# Tuning a nanobody against a WYL domain-containing protein

The target was a WYL domain-containing protein, or possibly one domain of it: MKKDDFIKQVDKCGDAIITYRSQNSRRLKYNVCTLDFDNKYIQSKRNRAKPSSNQVLLFCWDTDSYRLLTPANVTSIVPLSAILKNDRIT

The starting nanobody, numbered sequentially along its chain like the target, was: DVQLVESGGGLVQPGGSLRLSCAASGFTSSTKFQGWFRQAPGKEREFIGAINLRSGNTFYAVSEWGRFTISRDNSKNTLYLQMNSLRPEDTAVYYCAADSNVINILLGEADYWGQGTLVTVSS

Co-folded model of the target and the binder:
């Protein structure tokens, strides 16, 4: 998917389950991610990696680390709330 | 025992519509998600979308936004896939799946699978 659409969808989710194909192995992988780097529950120090024009930096709750993802390899973006019962979000 | 049986596949013309059904039985309290997948000849099995059985929330692969709709009839324990504006590229065997873990659904590693139903989109 396009980078701008990816960012919009992840922002819309808040916390998102992102599935993607690994660049090297082509296996499906996932992370639970956010773009909200100012979240007070993020304990890892801010990552200073600079994404290329086809990458996005995200914080991944599941690994407690920052990761660069390539939007072109993404297969799904699911809000974390979609796996909970029908609670109010935001 | 969990059983999933797809039906409703067949031959349809390009631009047509088709609704697939997945009749389910034997779900336990741990069965939380159902999903739809497809596999075209010579291709990897592809995630289409899924539903959370508790909330009714649906979610879809990024490539499928707009043409396909997932719904469920809880009284019949049946999952549906409504497919509109069908194209020859949609020709595949369509599978339903179930799991307790959404990640297994999203990765195509669900515990329970149906036998599949063939959809052919051709003039």
């Amino acid at each position: 998917m396009k980078k701008d659409d990816f960012i919009k969808q992840v922002d819309k989710c808040g916390d998102a389950i992102i599935t993607y194909r690994s660049q090297n192995s082509r296996r499906l992988k996932y992370n639970v991610c956010t773009l909200d780097f100012d979240n007070k529950y993020i304990q890892s120090k801010r990552n200073r990696a600079k994404p290329s024009s086809n990458q996005v930096l995200l914080f991944c709750w599941d690994t407690d680390s920052y990761r660069l993802l390539t939007p072109a390899n993404v297969t799904s973006i699911v809000p974390l709330s979609a796996i909970l019962k029908n609670d109010r979000i935001t | 025992d969990v059983q999933l049986v797809e039906s409703g596949g067949g031959l349809v013309q390009p631009g047509g519509s088709l609704r697939l059904s997945c009749a389910a039985s034997g779900f336990t309290s741990s069965t939380k998600f159902q999903g739809w997948f497809r596999q075209a000849p010579g291709k990897e099995r592809e995630f289409i979308g899924a539903i959370n059985l508790r909330s009714g929330n649906t979610f879809y692969a990024v490539s499928e936004w707009g043409r396909f709709t997932i719904s469920r009839d809880n009284s019949k324990n049946t999952l549906y896939l409504q497919m509109n504006s069908l194209r020859p590229e949609d020709t595949a065997v369509y599978y339903c799946a179930a799991d307790s873990n959404v990640i297994n659904i999203l990765l195509g590693e669900a515990d329970y699978w149906g036998q599949g139903t063939l959809v052919t989109v051709s003039s």

Every structure and every effect on binding described here was predicted by computer rather than measured.

## Round 1: p.Leu106Val

The swap p.Leu106Val, in the binder's CDR3 loop, was predicted to be a setback. Leu106 had rested against Thr19 and Val78, both on strands of the target, whereas the valine variant could not be placed on the target with confidence. Valine is also hydrophobic, but it is shorter and branches closer to the backbone, so it may have lacked the reach or suited the loop's shape less well. The starting design remained the parent sequence.

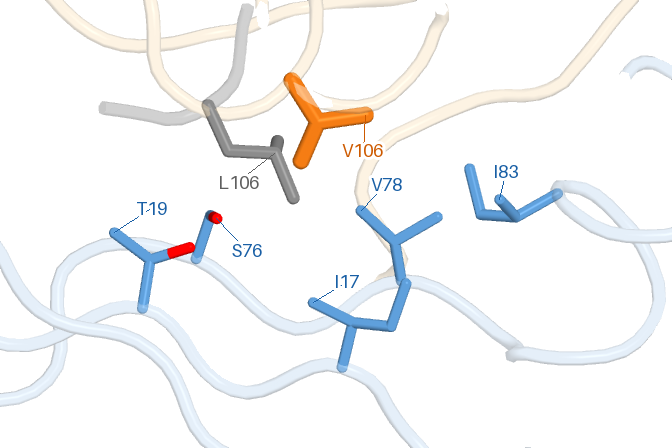
The p.Leu106Val swap, with the old side chain in gray, the new one in orange, and target residues Ile17, Thr19, Ser76, Val78 and Ile83 in blue. Here and below, any dashes link polar atoms that lie close in one sampled model; the discussion ignores those that don't recur across predictions.

## Round 2: p.Gln34Met + p.Asp111Lys

Given p.Gln34Met + p.Asp111Lys, the variant was expected to fall short of the parent sequence in binding the target. Neither Gln34 in CDR1 nor Asp111 in CDR3 had touched the target consistently, yet the variant had no reliable binding position. Losing a polar group or reversing a charge might have disturbed the binder's own loops, but the contacts did not explain the result or single out either swap. Both were dropped.

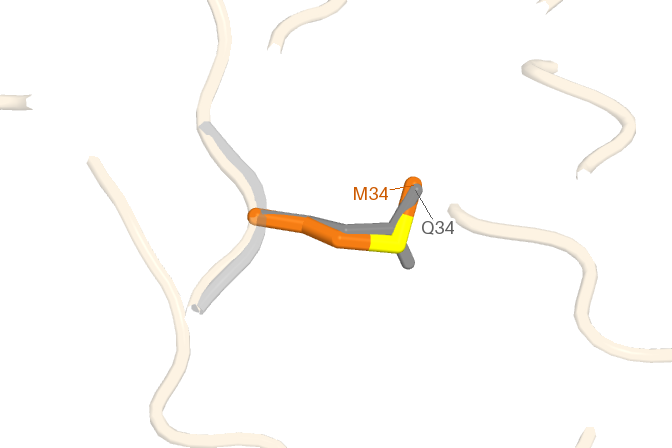
The p.Gln34Met swap, with the variant laid onto the earlier design's pose and no target residue near enough to draw.

## Round 3: p.Arg54Glu

With p.Arg54Glu in CDR2, the binder was predicted to hold the target about as before. Neither side chain made a lasting target contact. Elsewhere, binder Asn52 traded its hydrogen bond to the backbone of target Ala82 for one to target Asp87, and binder Leu106 came away from target Thr19 and Val78. The charge reversal and these rearrangements apparently had little net effect, and the parent sequence kept its arginine.

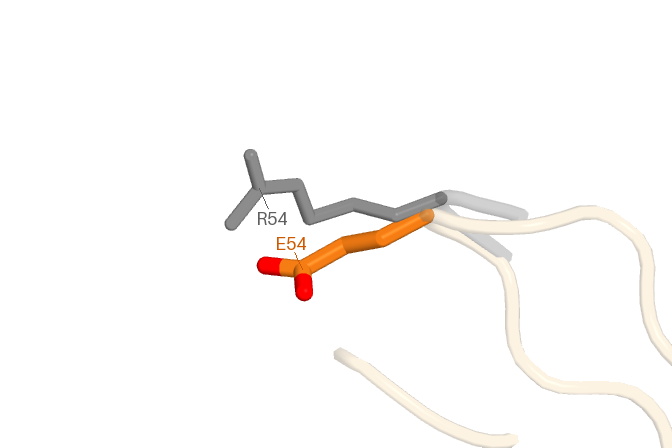
The p.Arg54Glu swap, with the old binder laid onto the new pose and no target residue near enough to draw.

## Round 4: p.Gly108Ile + p.Asp111Ala

The CDR3 pair p.Gly108Ile + p.Asp111Ala appeared to leave predicted affinity for the target higher. Binder Gly108 had made no steady contact, but Ile108 settled against Leu28 on a target strand. Binder position 111 stayed free of consistent contact as either aspartate or alanine.

Covering a leucine with another hydrophobic side chain shields both from water, which made Ile108 a plausible source of the gain. Neither swap was tested alone, however, so the credit belonged to the pair. Both entered the parent sequence.

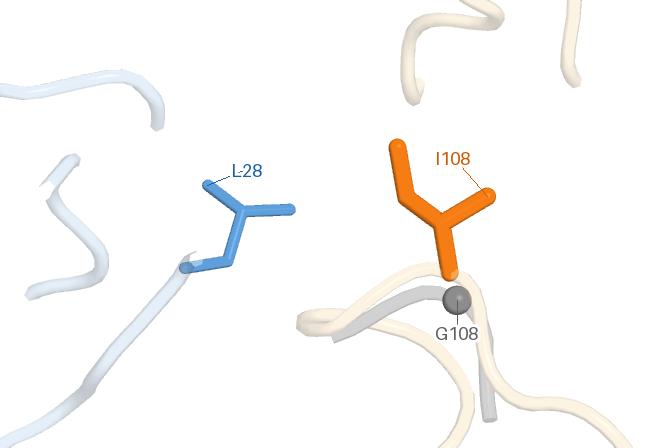
The p.Gly108Ile swap beside target Leu28.

## Round 5: p.Asn52Tyr

The p.Asn52Tyr variant was predicted to bind more avidly than the parent sequence. In the parent, this CDR2 asparagine had only grazed target Ala82. Tyrosine lay against Ile83 on a target helix and hydrogen-bonded to Asp87 in a nearby target loop. Its ring and hydroxyl group probably suited a spot where hydrophobic surface adjoins a charged residue. Tyr52 was carried forward.

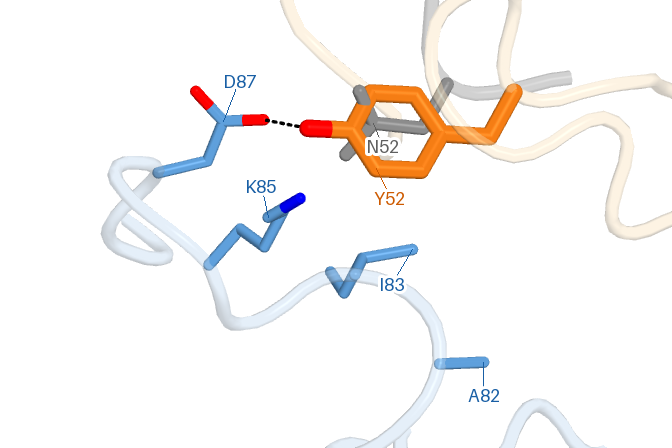
The p.Asn52Tyr swap with target Ala82, Ile83, Lys85 and Asp87.

## Round 6: p.Thr31Ile

The CDR1 swap p.Thr31Ile was computed to be a wash. Neither threonine nor isoleucine engaged the target steadily, so the added hydrophobic surface presumably had nothing to cover. The parent sequence was unchanged.

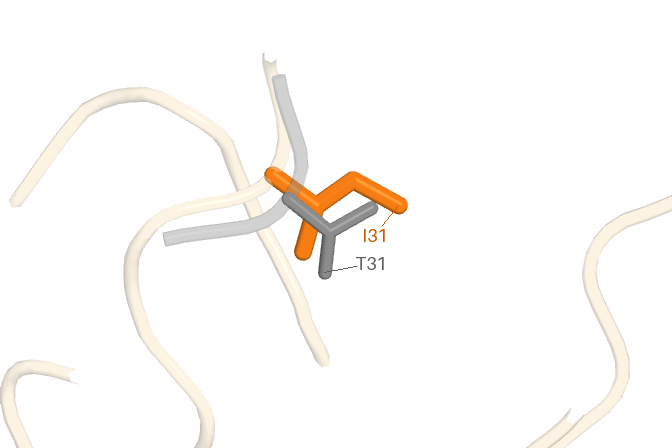
The p.Thr31Ile swap, with no target residue close enough to show.

## Round 7: p.Tyr52Asn + p.Thr58Ala

Given p.Tyr52Asn + p.Thr58Ala, both in CDR2, the variant was expected to bind less well than the parent sequence. Returning to asparagine gave up tyrosine's contacts with target Ile83 and Asp87 for a hydrogen bond to the backbone of target Ala82. Binder Asn57 meanwhile lost its own bond to that backbone, and binder position 58 had no steady contact before or after.

The result agreed with round 5 in favoring tyrosine, although a cost from Ala58 could not be excluded. Neither swap was kept.

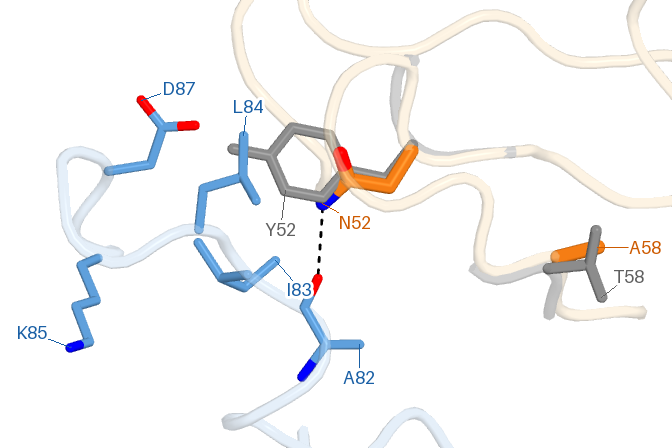
The p.Tyr52Asn + p.Thr58Ala swaps with target Ala82, Ile83, Leu84, Lys85 and Asp87.

## Round 8: p.Tyr52Arg + p.Leu107Tyr

Once p.Tyr52Arg + p.Leu107Tyr was introduced, the binder was predicted to hold the target far more loosely. Tyr52 in CDR2 had engaged target Ile83 and Asp87, while Leu107 in CDR3 had lain against target strand residues Leu28 and Lys29. The variant yielded no trustworthy arrangement of the complex.

A flexible, charged arginine may have replaced the ring poorly, and tyrosine may have been too bulky for leucine's place. With two contact sites altered together, the blame could not be divided, and both swaps were discarded.

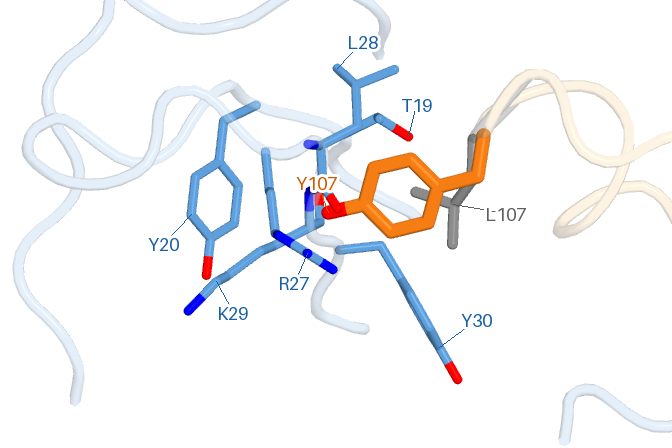
The p.Leu107Tyr swap, with the variant laid onto the earlier design's pose, among target Thr19, Tyr20, Arg27, Leu28, Lys29 and Tyr30.

## Round 9: p.Phe33Arg

The CDR1 swap p.Phe33Arg seemed to leave modelled affinity much lower. Binder Phe33 had pressed against target Ile83, and with arginine there the binder could not be positioned reliably. A charged group is costly to pull out of water, and an isoleucine offers it no compensating partner, which was a likely reason for the loss. Phe33 stayed.

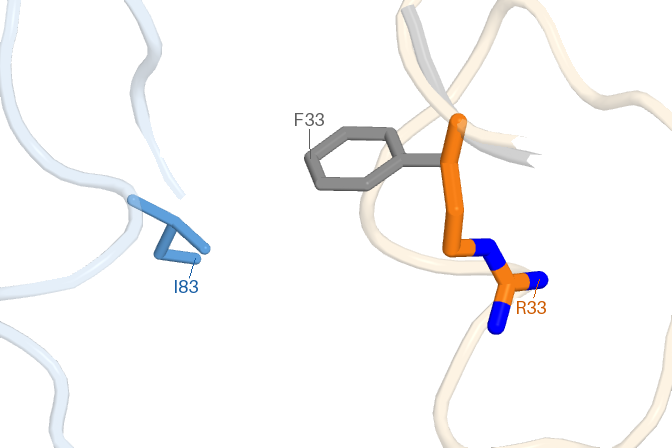
The p.Phe33Arg swap near target Ile83, with the variant laid onto the earlier design's pose.

## Round 10: p.Asn57Leu

The p.Asn57Leu variant was predicted to bind less avidly than the parent sequence. Asn57 in CDR2 had hydrogen-bonded to the backbone of target Ala82. Leucine, whose side chain cannot form such a bond, simply leaned on that alanine. This small hydrophobic contact apparently did not repay the lost bond, and the swap was set aside.

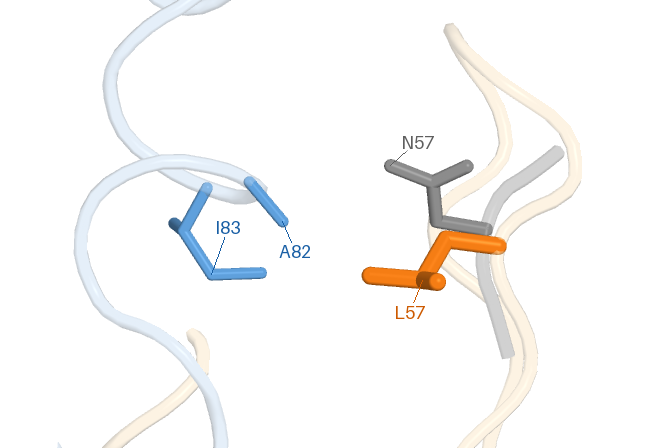
The p.Asn57Leu swap with target Ala82 and Ile83.

## Round 11: p.Ile103Arg

The CDR3 swap p.Ile103Arg was predicted to be a major setback. Binder Ile103 had nestled against target Ile17, Tyr30 and Ile89, a largely hydrophobic cluster. No dependable binding position emerged for the arginine variant. As in round 9, a long, charged side chain was probably a poor match for a nonpolar surface. Isoleucine was retained.

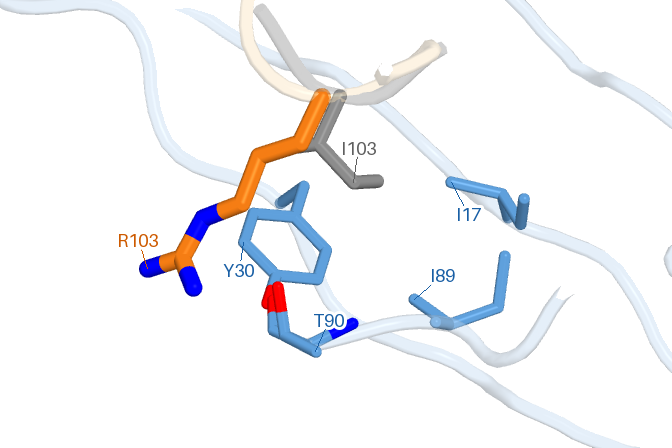
The p.Ile103Arg swap, with the variant laid onto the earlier design's pose, near target Ile17, Tyr30, Ile89 and Thr90.

## Round 12: p.Ile103Trp

Given p.Ile103Trp, the variant was expected to trail the parent sequence in binding. Tryptophan still met target Ile17 and Tyr30 but lost Ile89, and the binder shifted on the target. Binder Phe33 and Tyr52 both left target Ile83, and binder Asn57 lost its bond to the backbone of target Ala82. New contacts formed from binder Phe47, Tyr52 and Val62 to target Val78, Asn86 and Gln9, respectively.

Together with round 11, this suggested that the site needed the right size as well as hydrophobicity. The large ring did less harm than arginine, but it seemed to fit only by displacing other loops. The parent sequence kept Ile103.

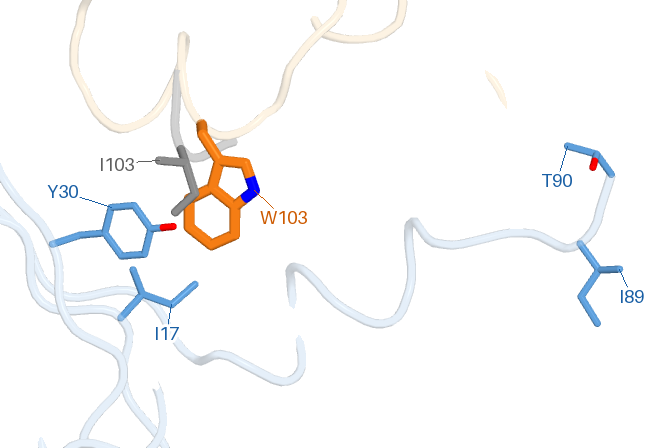
The p.Ile103Trp swap with target Ile17, Tyr30, Ile89 and Thr90.

## Round 13: p.Lys32Val

With p.Lys32Val in CDR1, the binder was predicted to grip the target more tightly. Binder Lys32 had lain against target Asp87 and formed a salt bridge with it, whereas valine made no steady target contact. The contacts therefore did not explain the gain. Exposed salt bridges often contribute little, and valine might have favored a useful loop shape, but that was conjecture. Val32 joined the parent sequence.

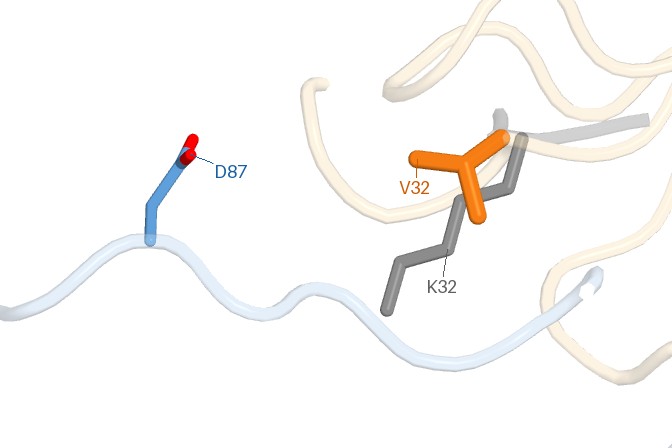
The p.Lys32Val swap with target Asp87.

## Round 14: p.Asn57Phe

The CDR2 swap p.Asn57Phe appeared to raise computed affinity for the target. The hydrogen bond to the backbone of target Ala82 disappeared, and the new ring lay across both Pro79 and Ala82 of the target.

Leucine had surrendered the same bond in round 10 but reached only the alanine. Aromatic rings often stack well on proline, so the broader contact plausibly paid for the lost bond where leucine's could not. Phe57 was carried forward.

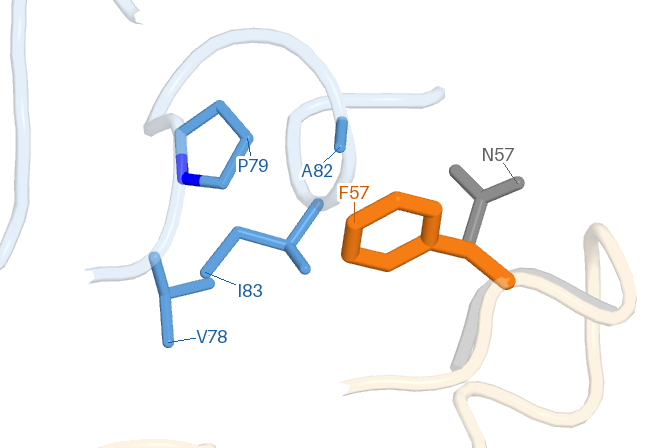
The p.Asn57Phe swap with target Val78, Pro79, Ala82 and Ile83.

## Round 15: p.Tyr52Trp

The p.Tyr52Trp variant was expected to bind less avidly than the parent sequence. Both rings at this CDR2 position rested on target Ile83. Tyrosine's earlier hydrogen bond to target Asp87 was already absent from the parent's model, so its loss could not be blamed, and the contacts offered no clear explanation. The larger ring may simply have fitted less comfortably. Tyr52 remained.

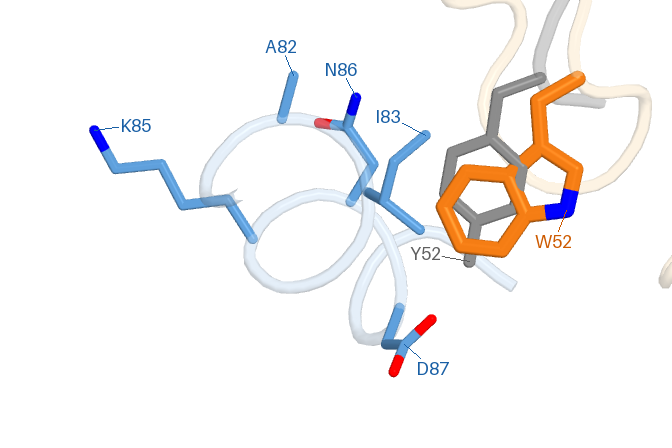
The p.Tyr52Trp swap with target Ala82, Ile83, Lys85, Asn86 and Asp87.

## Round 16: p.Ser55Pro

The CDR2 swap p.Ser55Pro was predicted to be a severe setback. Serine and proline each only brushed target Ala82, but the binder moved on the target. Proline restricts the backbone and removes an amide hydrogen, so it may have distorted the loop that presented binder Tyr52 and Phe57. The swap was rejected.

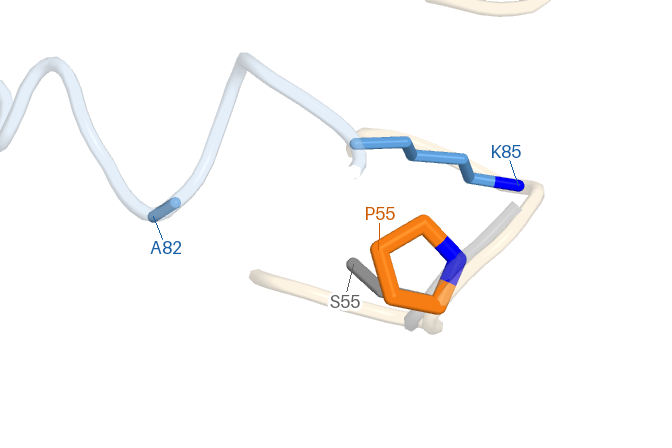
The p.Ser55Pro swap with target Ala82 and Lys85.

## The final design

The best design was the parent sequence established in round 14: DVQLVESGGGLVQPGGSLRLSCAASGFTSSTVFQGWFRQAPGKEREFIGAIYLRSGFTFYAVSEWGRFTISRDNSKNTLYLQMNSLRPEDTAVYYCAADSNVINILLIEAAYWGQGTLVTVSS

It carried p.Lys32Val + p.Asn52Tyr + p.Asn57Phe + p.Gly108Ile + p.Asp111Ala. It was predicted to bind far better than the starting nanobody, and its interface was modelled with confidence.

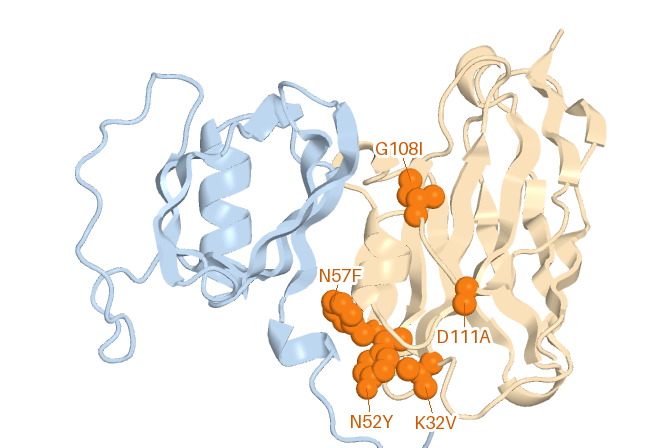
The whole final complex, with the target in pale blue, the binder in pale orange, and side chains that differ from the start as orange spheres.

## What this target wanted from a binder

Around the target's helical Ala82 and Ile83, the predictions favored aromatic side chains of moderate size. Binder Phe33 and Tyr52, joined by Val102, covered target Ile83, while binder Phe57 spanned target Pro79 and Ala82. Tyrosine outperformed both asparagine and tryptophan at binder position 52, and phenylalanine helped at position 57 where leucine did not.

Along the target's strands, the predictions favored aliphatic CDR3 residues. Binder Ile103 met target Ile17 and Tyr30, binder Leu106 met target Val78, and binder Leu107 lay along target Leu28, Lys29 and Tyr30. Binder Ile108, which arrived together with Ala111, added cover on target Leu28.

Several other contacts were present at both start and finish but were never tested by a swap. In the binder's framework, Glu44 formed a salt bridge with target Arg21, and Trp65 touched target Met1 and Gln9. Framework Val62 rested on target Met1, Thr75 and Ser76 and shared a backbone hydrogen bond with that threonine, while Phe59 in CDR2 sat on target Val78. Binder Arg54 ended in a salt bridge with target Asp87, although reversing its charge in an earlier parent had made little difference.

The predictions argued against arginine on the hydrophobic patches, tryptophan at binder positions 52 and 103, shortening binder Leu106 to valine, and proline at binder position 55. Overall, they favored well-fitted hydrophobic and aromatic contact over preserving every hydrogen bond or salt bridge.